# Fitting a minibinder to Pseudomonas methionine aminopeptidase

A lone arginine supplied the only charged side chain at this site on Pseudomonas methionine aminopeptidase. Around it lay strands and loops rich in valine, threonine and serine. All structures and binding outcomes below were computed, and none came from an experiment.

Target sequence, possibly a single domain: MTGDKKVCSPEALSELPAPVETAMTVDFGVVVDGYLFNAARVGNVYTASLYFDHAQTIANGSTVVTPPCEEVFCVKGFKLVRSLNGADHYVIVTEYGVA

Starting minibinder, 83 residues: SSKEEIVEEIYEEFDKILEEDGDTDEEIKKALDKLEKFLKENGVKGFDKDEIFDEVKKAKKDEGLKEEFIDFLKHILEKILNN

In silico complex, binder last:
């Protein structure tokens, strides 16, 4: 069994899931505090992989749990949510268990 | 214990809580303390056991919310195990 080294393809230069890249092209009308990939919800709280943390304190791909949020609207299949204190907006890019 | 053993213990504790009748507030608190510690040790940001406490109590009363909580729990724990 040969040691198969990671041969980087040109696509490996992209650090983002394709749906996150697509979501970033959309204007939600607010400063987006982060993009949530593969999100799962309980009540008003989501767990997800976070991308493009606006505060630049959490690395891309990190697992996070949001504070309680409310749904604001959807654009092109992406859901904008806002923390209940109004301070943060997140984009739900894809949701676990939802097509 | 290995991560897999801790995750199994967490699943077992919440399964018992969700099937048990009556007041389980202390059991919920203990299980959430264990979960919170495990998540923090594995780099998960933002988990707040006090915000989830009410969701577990709701999940005990509603089969849809129970399924939702179990899916949430599985999703976050499996992410840790697959890292």
């Amino acid at each position: 069994m040969t040691g198969d080294k990671k041969v980087c393809s040109p696509e490996a230069l992209s650090e983002l899931p394709a749906p996150v890249e697509t979501a970033m092209t959309v204007d939600f009308g607010v400063v987006v505090d982060g993009y949530l990939f593969n999100a799962a919800r309980v009540g008003n709280v989501y767990t997800a992989s976070l991308y493009f943390d606006h505060a630049q304190t959490i690395a891309n791909g990190s697992t996070v749990v949001t504070p309680p949020c409310e749904e604001v609207f959807c654009v092109k299949g992406f859901k904008l949510v806002r923390s209940l204190n109004g301070a943060d907006h997140y984009v739900i890019v894809t949701e676990y268990g939802v097509a | 214990s290995s991560k897999e053993e801790i995750v199994e213990e967490i699943y077992e504790e919440f399964d018992k809580i969700l099937e048990e009748d009556g007041d389980t507030d202390e059991e919920i608190k203990k299980a959430l303390d264990k979960l919170e510690k495990f998540l923090k040790e594995n780099g998960v940001k933002g988990f707040d056991k006090d915000e989830i406490f009410d969701e577990v109590k709701k999940a005990k009363k509603d089969e849809g919310l129970k399924e939702e909580f179990i899916d949430f729990l599985k999703h976050i724990l499996e992410k840790i195990l697959n890292n």

The binder laid helices 3 and 4 against the target, while a loop paired with a target strand through backbone hydrogen bonds. A script chose the replacements. Each variant was built from and compared with the parent sequence, meaning the best design so far. Replacements always refer to binder residues.

## 1. K45->Y/K60->R/K79->Q/N83->Q

The binder's loop residue K45 leaned on target I58 and made backbone hydrogen bonds to T63 and V65. K79, in helix 4, hydrogen-bonded to target S49, while K60 and N83 had no lasting contact.

Predicted stability was essentially unchanged, and the parent sequence stayed. Y45 added contact with target S62 and Q79 kept the S49 bond, so the interface was much as before.

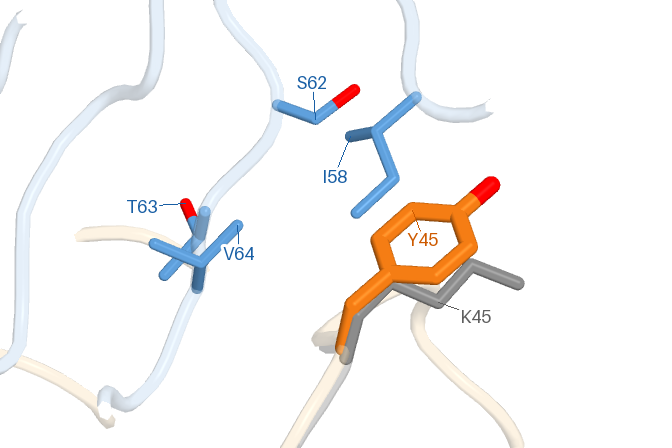
K45->Y beside target I58, S62 and T63, with the old side chain gray, the new one orange and target residues blue. These views use one predicted model apiece and draw its polar contacts as dashes; a bond that most other predictions lack is treated as absent in the text.

## 2. K45->Y/E55->I

Binder K45 again started against target I58. In helix 3, E55 rested on target V42 and G43.

The pair was predicted to stabilize the complex and became the parent sequence. Y45 reached target S62, I55 met target V42 and V45, and binder L65 joined in against V42. Since tyrosine had shown no benefit in variant 1, the likelier cause was exchanging a charge for a hydrocarbon beside two valines.

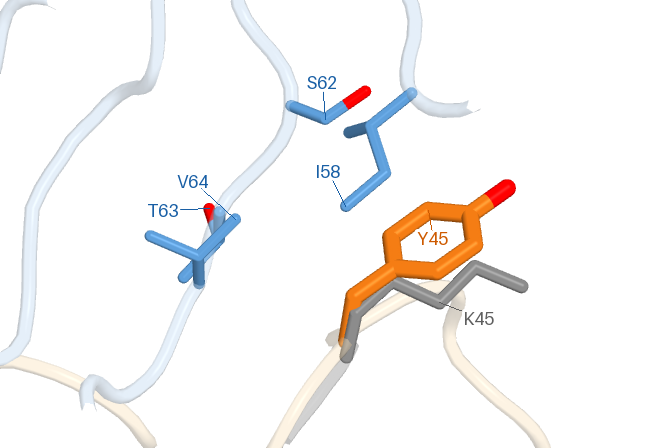
K45->Y with target I58, S62, T63 and V64.

## 3. V44->I/K79->I

Binder V44, in the loop, and K79 both lay against target T63 in the new parent sequence.

The model predicted strong destabilization. Both isoleucines still touched T63, but binder H75 lost its hydrogen bond to the target's N38 backbone and binder I76 left T63. The branched side chains may have nudged helix 4, though the contacts hardly explained so large a loss.

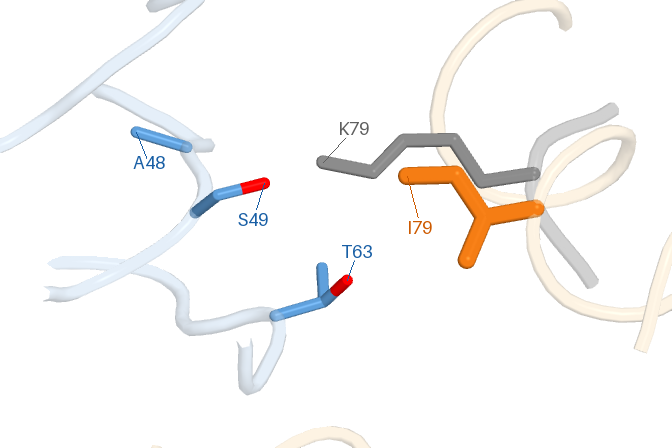
K79->I near target A48, S49 and T63.

## 4. E51->Q/L65->I/E68->K/K79->E

Binder E51 touched target P67 and P68, L65 touched V42, and K79 touched T63. Binder E68 formed a salt bridge with target R41, contacted V42 and hydrogen-bonded to the G43 backbone.

This set was predicted to destabilize the complex severely. Q51 gained a hydrogen bond to the target's T66 backbone, but I65 and E79 only grazed the surface, and K68 lost both polar interactions. Placing a positive charge near R41 was a plausible culprit.

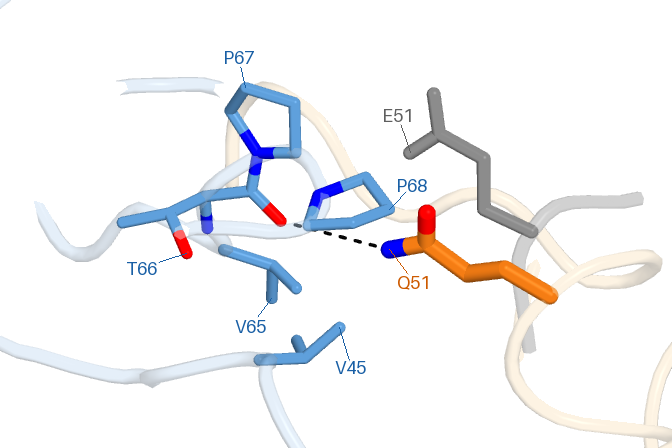
E51->Q among target V45, T66, P67 and P68.

## 5. E51->V/D71->I/H75->R/E78->D

Binder H75 hydrogen-bonded to the target's N38 backbone and rested against N38, A40, T47 and Y96. E51 lay on the two target prolines, while D71 and E78 made no lasting contact.

These replacements were predicted to stabilize the complex, and all four were carried forward. R75 hydrogen-bonded to the target's F37 and N38 backbones and to S49, while contacting A40, T47, A48 and Y96. I71 also met Y96, D78 brushed it, and V51 kept target P68. Arginine's reach and multiple hydrogen-bond donors probably helped, although no replacement was isolated.

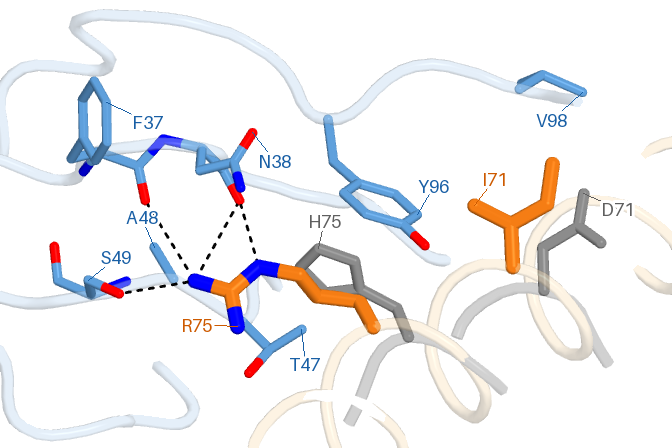
H75->R and D71->I with target F37, N38, S49 and Y96.

## 6. V44->T/E68->I/I71->L/K79->R

Binder V44 touched target T63, E68 paired with R41, and I71 lay on Y96. K79 skimmed target S49, G61 and T63.

A large predicted destabilization followed. T44 kept its contact and R79 gained hydrogen bonds to target G61 and T63, but I68 lost the salt bridge and G43 bond, and L71 left Y96. The new bonds apparently could not offset the losses along helix 4.

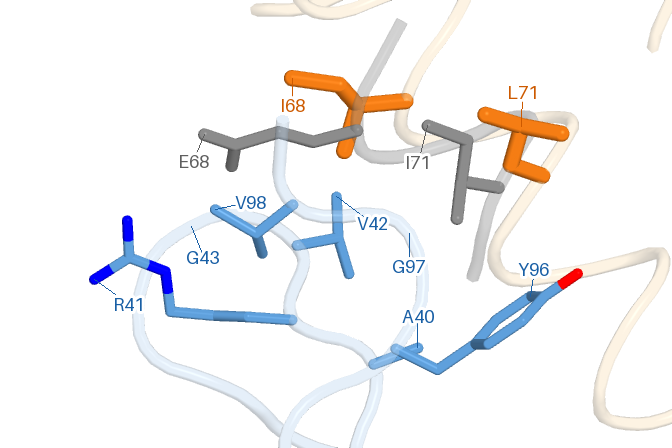
E68->I and I71->L near target R41, V42, G43 and Y96.

## 7. I71->T/K79->H

Binder I71 sat against target Y96, and K79 was only loosely engaged.

The complex was predicted to be about as stable as before, so the parent sequence remained. T71 still touched Y96, and H79 hydrogen-bonded to target T63. A smaller branched side chain seemed adequate at 71.

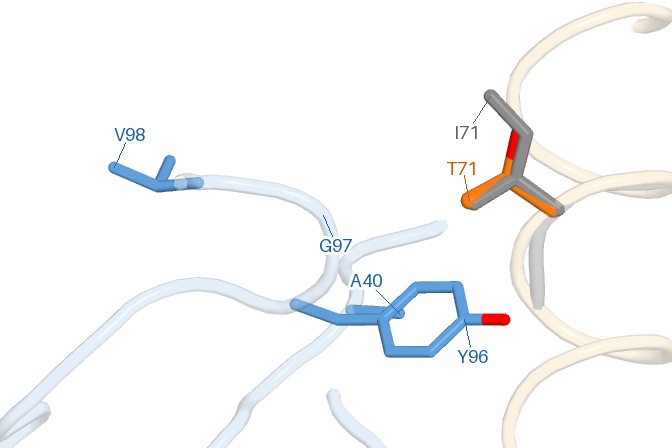
I71->T beside target A40 and Y96.

## 8. V44->Q/G46->R/F69->M/F72->L

In the binder loop, V44 touched target T63 and G46 grazed V65. In helix 4, F69 met target V42, while F72 spanned V42, V45, T47 and V65.

The variant was predicted to destabilize the complex greatly, and the model could not place the binder reliably. Removing two aromatic rings may have hollowed out the hydrophobic center, but there were no dependable contacts to check.

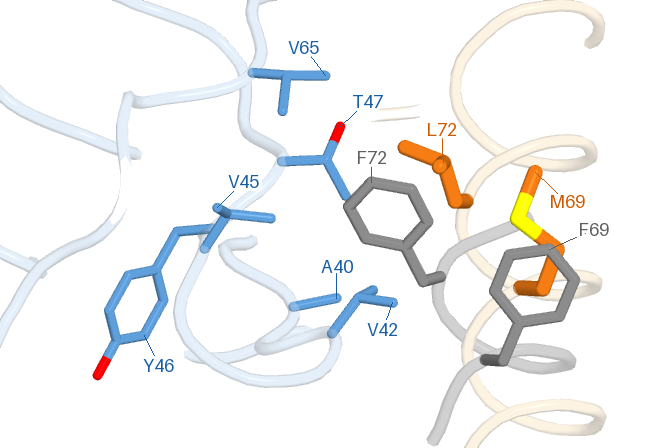
F72->L and F69->M with target V42, V45, T47 and V65.

## 9. Y45->F/I71->D/R75->H/D78->E

Binder Y45 lay on target I58 and S62. I71 and, lightly, D78 touched target Y96, beside the hydrogen-bond network of R75.

Destabilization was the prediction. F45 preserved the loop contacts, but D71 and E78 left Y96, and H75 kept only the N38 bond of the three. Undoing the helix 4 replacements of variant 5 probably accounted for the decline.

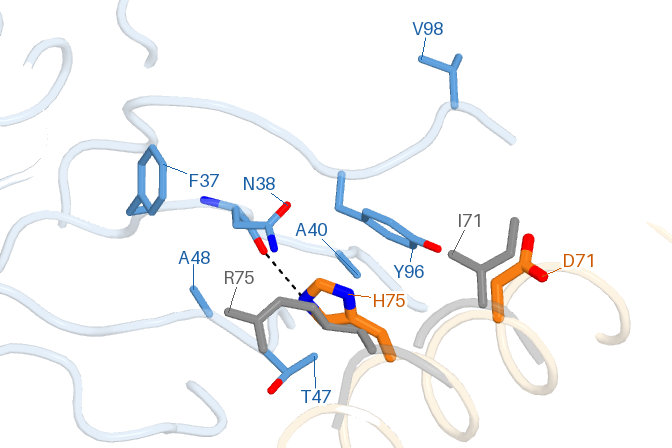
R75->H and I71->D near target F37, N38 and Y96.

## 10. F69->N/D78->N

Binder F69 covered target V42, and D78 brushed Y96.

Together, the two replacements were predicted to destabilize the complex sharply. N69 scarcely reached V42, N78 left Y96, and binder L65 also lost V42. Binder R75 lost target A48 and S49. A small polar amide was probably poor cover for a valine.

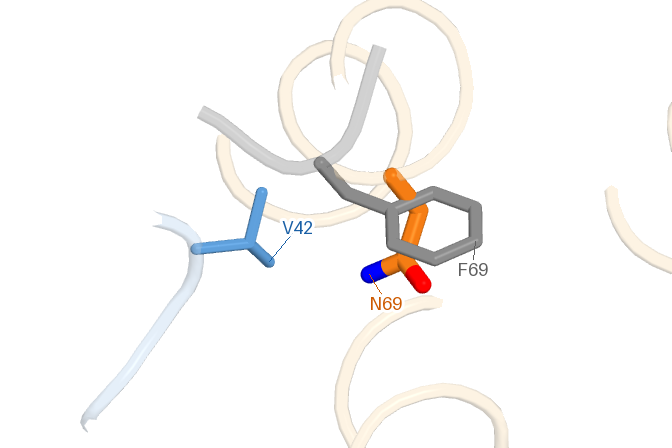
F69->N facing target V42.

## 11. Y45->K/K74->G

Binder Y45 contacted target I58 and S62, while K74, in helix 4, grazed Y96.

Predicted stability held level, and the parent sequence was retained. K45 lost S62 but kept I58 and both backbone bonds, and G74 made no contact. The tyrosine ring therefore looked dispensable.

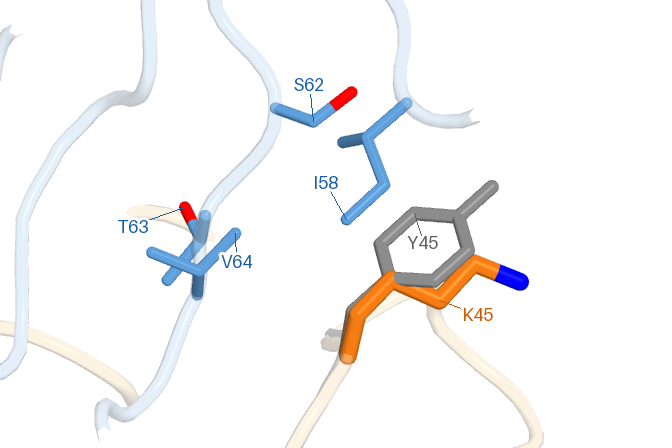
Y45->K alongside target I58, S62 and T63.

## 12. F38->L/Y45->F/V51->E/R75->H

Binder F38, in helix 2, had no lasting target contact. Y45 touched target I58 and S62, V51 touched P68, and R75 bonded to F37, N38 and S49.

This combination was predicted to destabilize the complex. L38, F45 and E51 matched their predecessors' contacts, whereas H75 lost the F37 and S49 bonds and contact with target T47 and A48. As in variant 9, histidine seemed too short to do arginine's job.

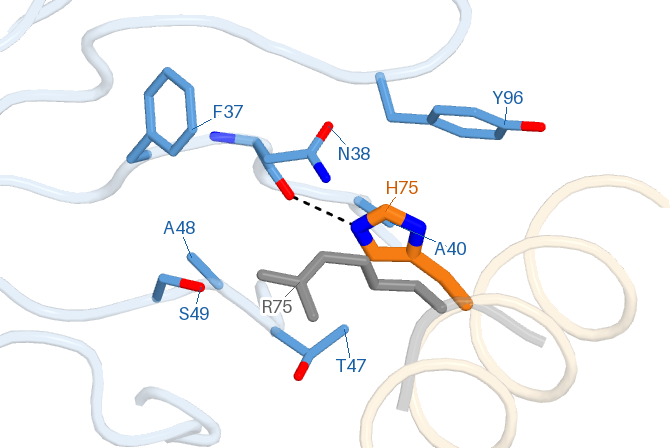
R75->H with target F37, N38, T47 and S49.

## 13. E67->Y/E68->T/F72->L/R75->E

Binder E67 made no lasting contact. Nearby in helix 4, E68 paired with target R41, F72 spanned the valine patch, and R75 made three hydrogen bonds.

The predicted result was a far less stable complex. Y67 stayed unengaged, T68 lost the salt bridge, L72 lost target V45 and V65, and E75 lost all three bonds. Glutamate cannot donate hydrogen bonds to backbone carbonyls, but any of these losses could have contributed.

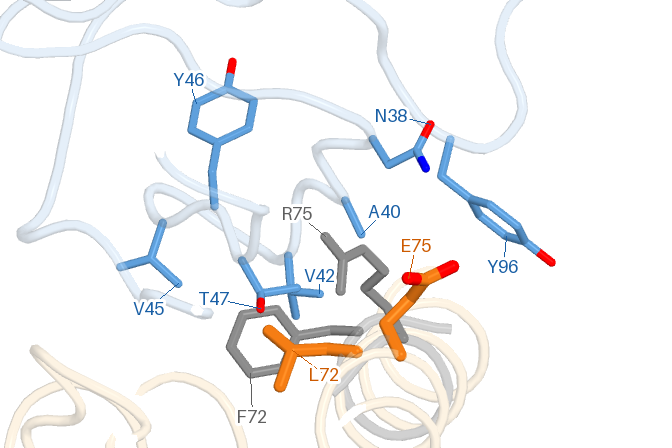
R75->E and F72->L near target N38, V42, V45 and T47.

## 14. Y45->S/F69->Y

Binder Y45 rested on target I58 and S62, and F69 on V42.

The model predicted no appreciable change in stability, leaving the parent sequence in place. Y69 still covered V42. S45 gave up its side-chain packing but retained both bonds to target T63 and V65, suggesting that this position worked mainly through its backbone.

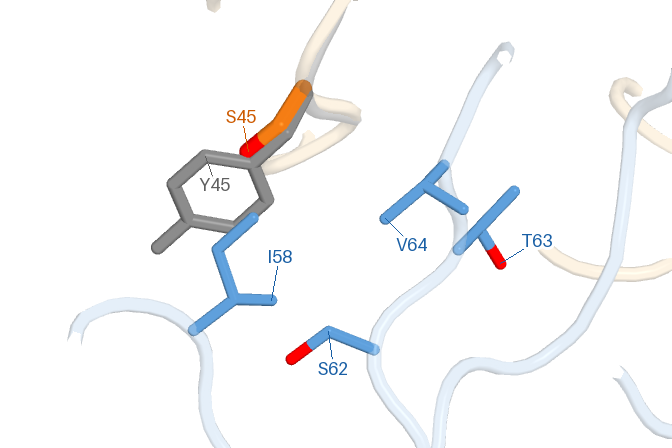
Y45->S next to target I58, S62 and T63.

## 15. F69->L/D78->N

As in variant 10, binder F69 began on target V42 and D78 at the edge of Y96.

This pair was predicted to leave stability about the same and was not adopted. L69 maintained the V42 contact, and N78 still brushed Y96. Because the two variants differed only at 69, asparagine there explained the earlier drop. The position apparently needed nonpolar bulk, with or without a ring.

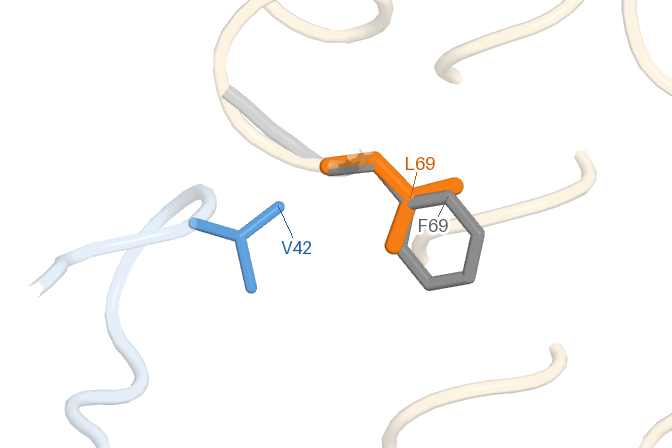
F69->L opposite target V42.

## 16. Y45->D/I52->L/E68->P/I71->V

Binder Y45 paired with the target strand, and I52, in helix 3, grazed target V45. E68 engaged target R41, and I71 touched Y96.

The set was predicted to destabilize the complex heavily. The binder shifted, and none of the four new residues held a lasting contact. Proline removed the salt bridge and may also have distorted helix 4.

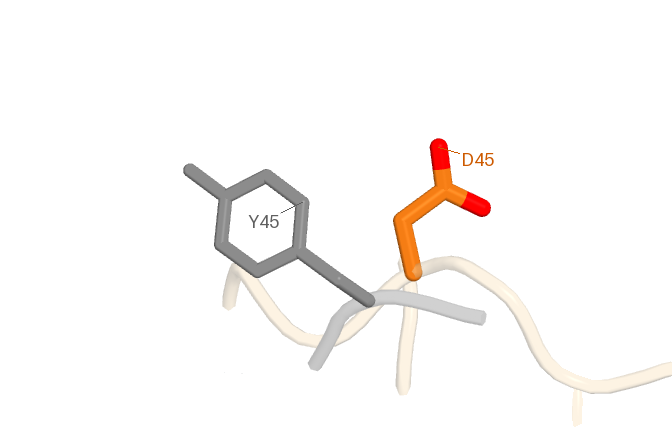
Y45->D with the old binder overlaid on the new pose and no target residue near enough to show.

## 17. F47->Y/I52->A/I55->L/R75->K

Binder F47, in the loop, lay on target V65. I52 skimmed target V45, I55 covered V42 and V45, and R75 made its three bonds.

The model predicted a destabilized complex. L55 kept both valines, but Y47 loosened from V65, A52 lost contact, and K75 retained only the N38 bond, though binder K79 gained hydrogen bonds. Positive charge alone seemed insufficient at 75, but the thinner packing may also have mattered.

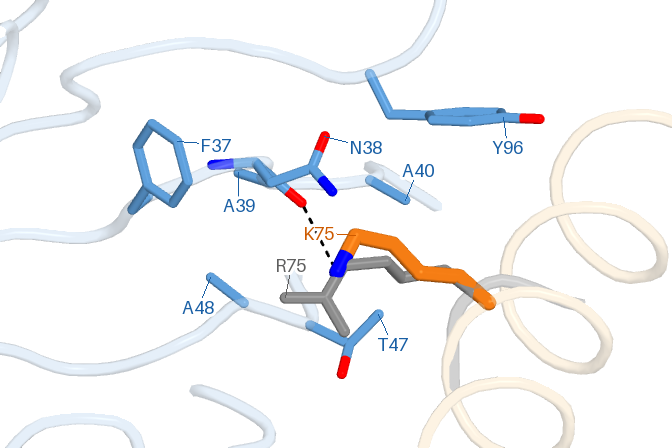
R75->K near target F37, N38, T47 and Y96.

## 18. K16->E/K40->E/K60->R/K66->R

These four binder lysines, one per helix, had no lasting contact with the target.

The effect on predicted stability was negligible, and the parent sequence stood. The new residues also stayed clear of the target, so these changes in surface charge seemed to matter little.

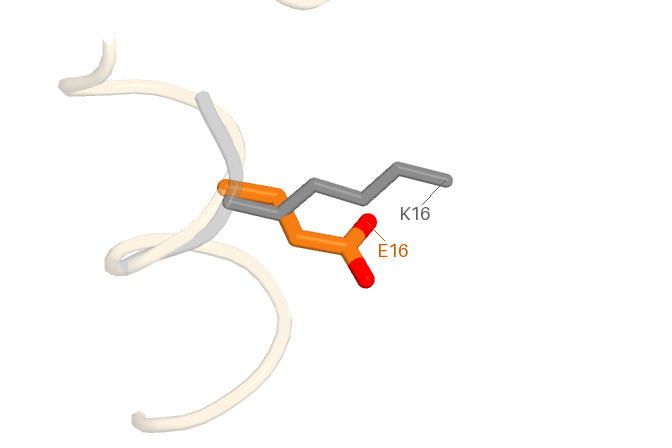
K16->E, with no target residue close enough to appear.

## 19. G46->K/E67->I

Binder G46 lightly touched target V65, while E67 was unengaged.

The variant was predicted neither to stabilize nor to destabilize the complex appreciably. K46 reached target I58 and I67 found no partner. One added contact at the rim apparently counted for little.

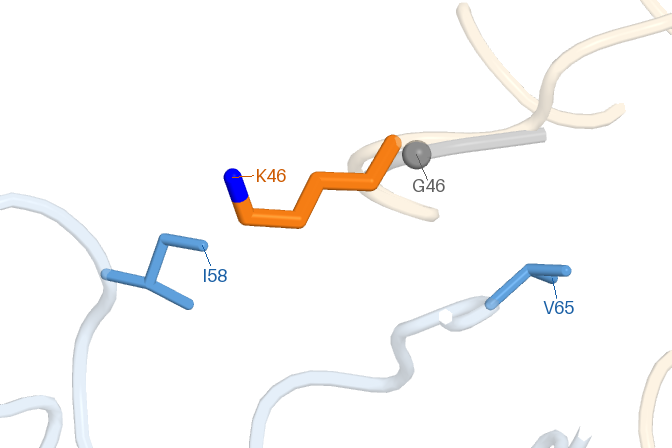
G46->K beside target I58 and V65.

## The resulting design

Variant 5 was the best overall, carrying K45->Y/E51->V/E55->I/D71->I/H75->R/E78->D. It was predicted to form a far more stable complex than the starting design, with a confidently modelled interface.

Final sequence: SSKEEIVEEIYEEFDKILEEDGDTDEEIKKALDKLEKFLKENGVYGFDKDVIFDIVKKAKKDEGLKEEFIIFLKRILDKILNN

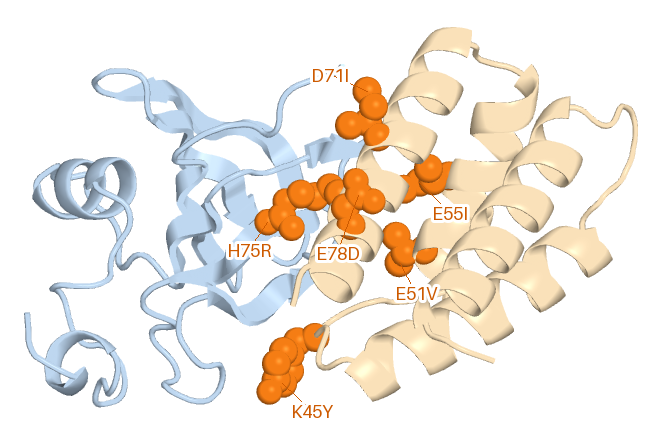
The final complex, with the target pale blue, the binder pale orange and side chains that differ from the start shown as orange spheres.

## What this target wants

The predictions favored a hydrophobic center over target V42, V45, T47 and V65. The binder supplied it with F72, I55, L65, F47 and a sizable hydrophobic side chain at 69, where leucine and tyrosine also served.

Two polar anchors flanked that center. Binder E68 paired with target R41 and the G43 backbone, and binder R75 reached target F37, N38 and S49. Every variant that replaced either anchor, or F72, was predicted to be less stable, though each carried other replacements too. The same held for binder V44, against target T63.

Binder position 45 needed its backbone bonds to target T63 and V65 but accepted varied side chains, and isoleucine or threonine at 71 could meet target Y96. The predictions argued against asparagine at 69, shorter or acidic residues at 75, and giving up the acid at 68.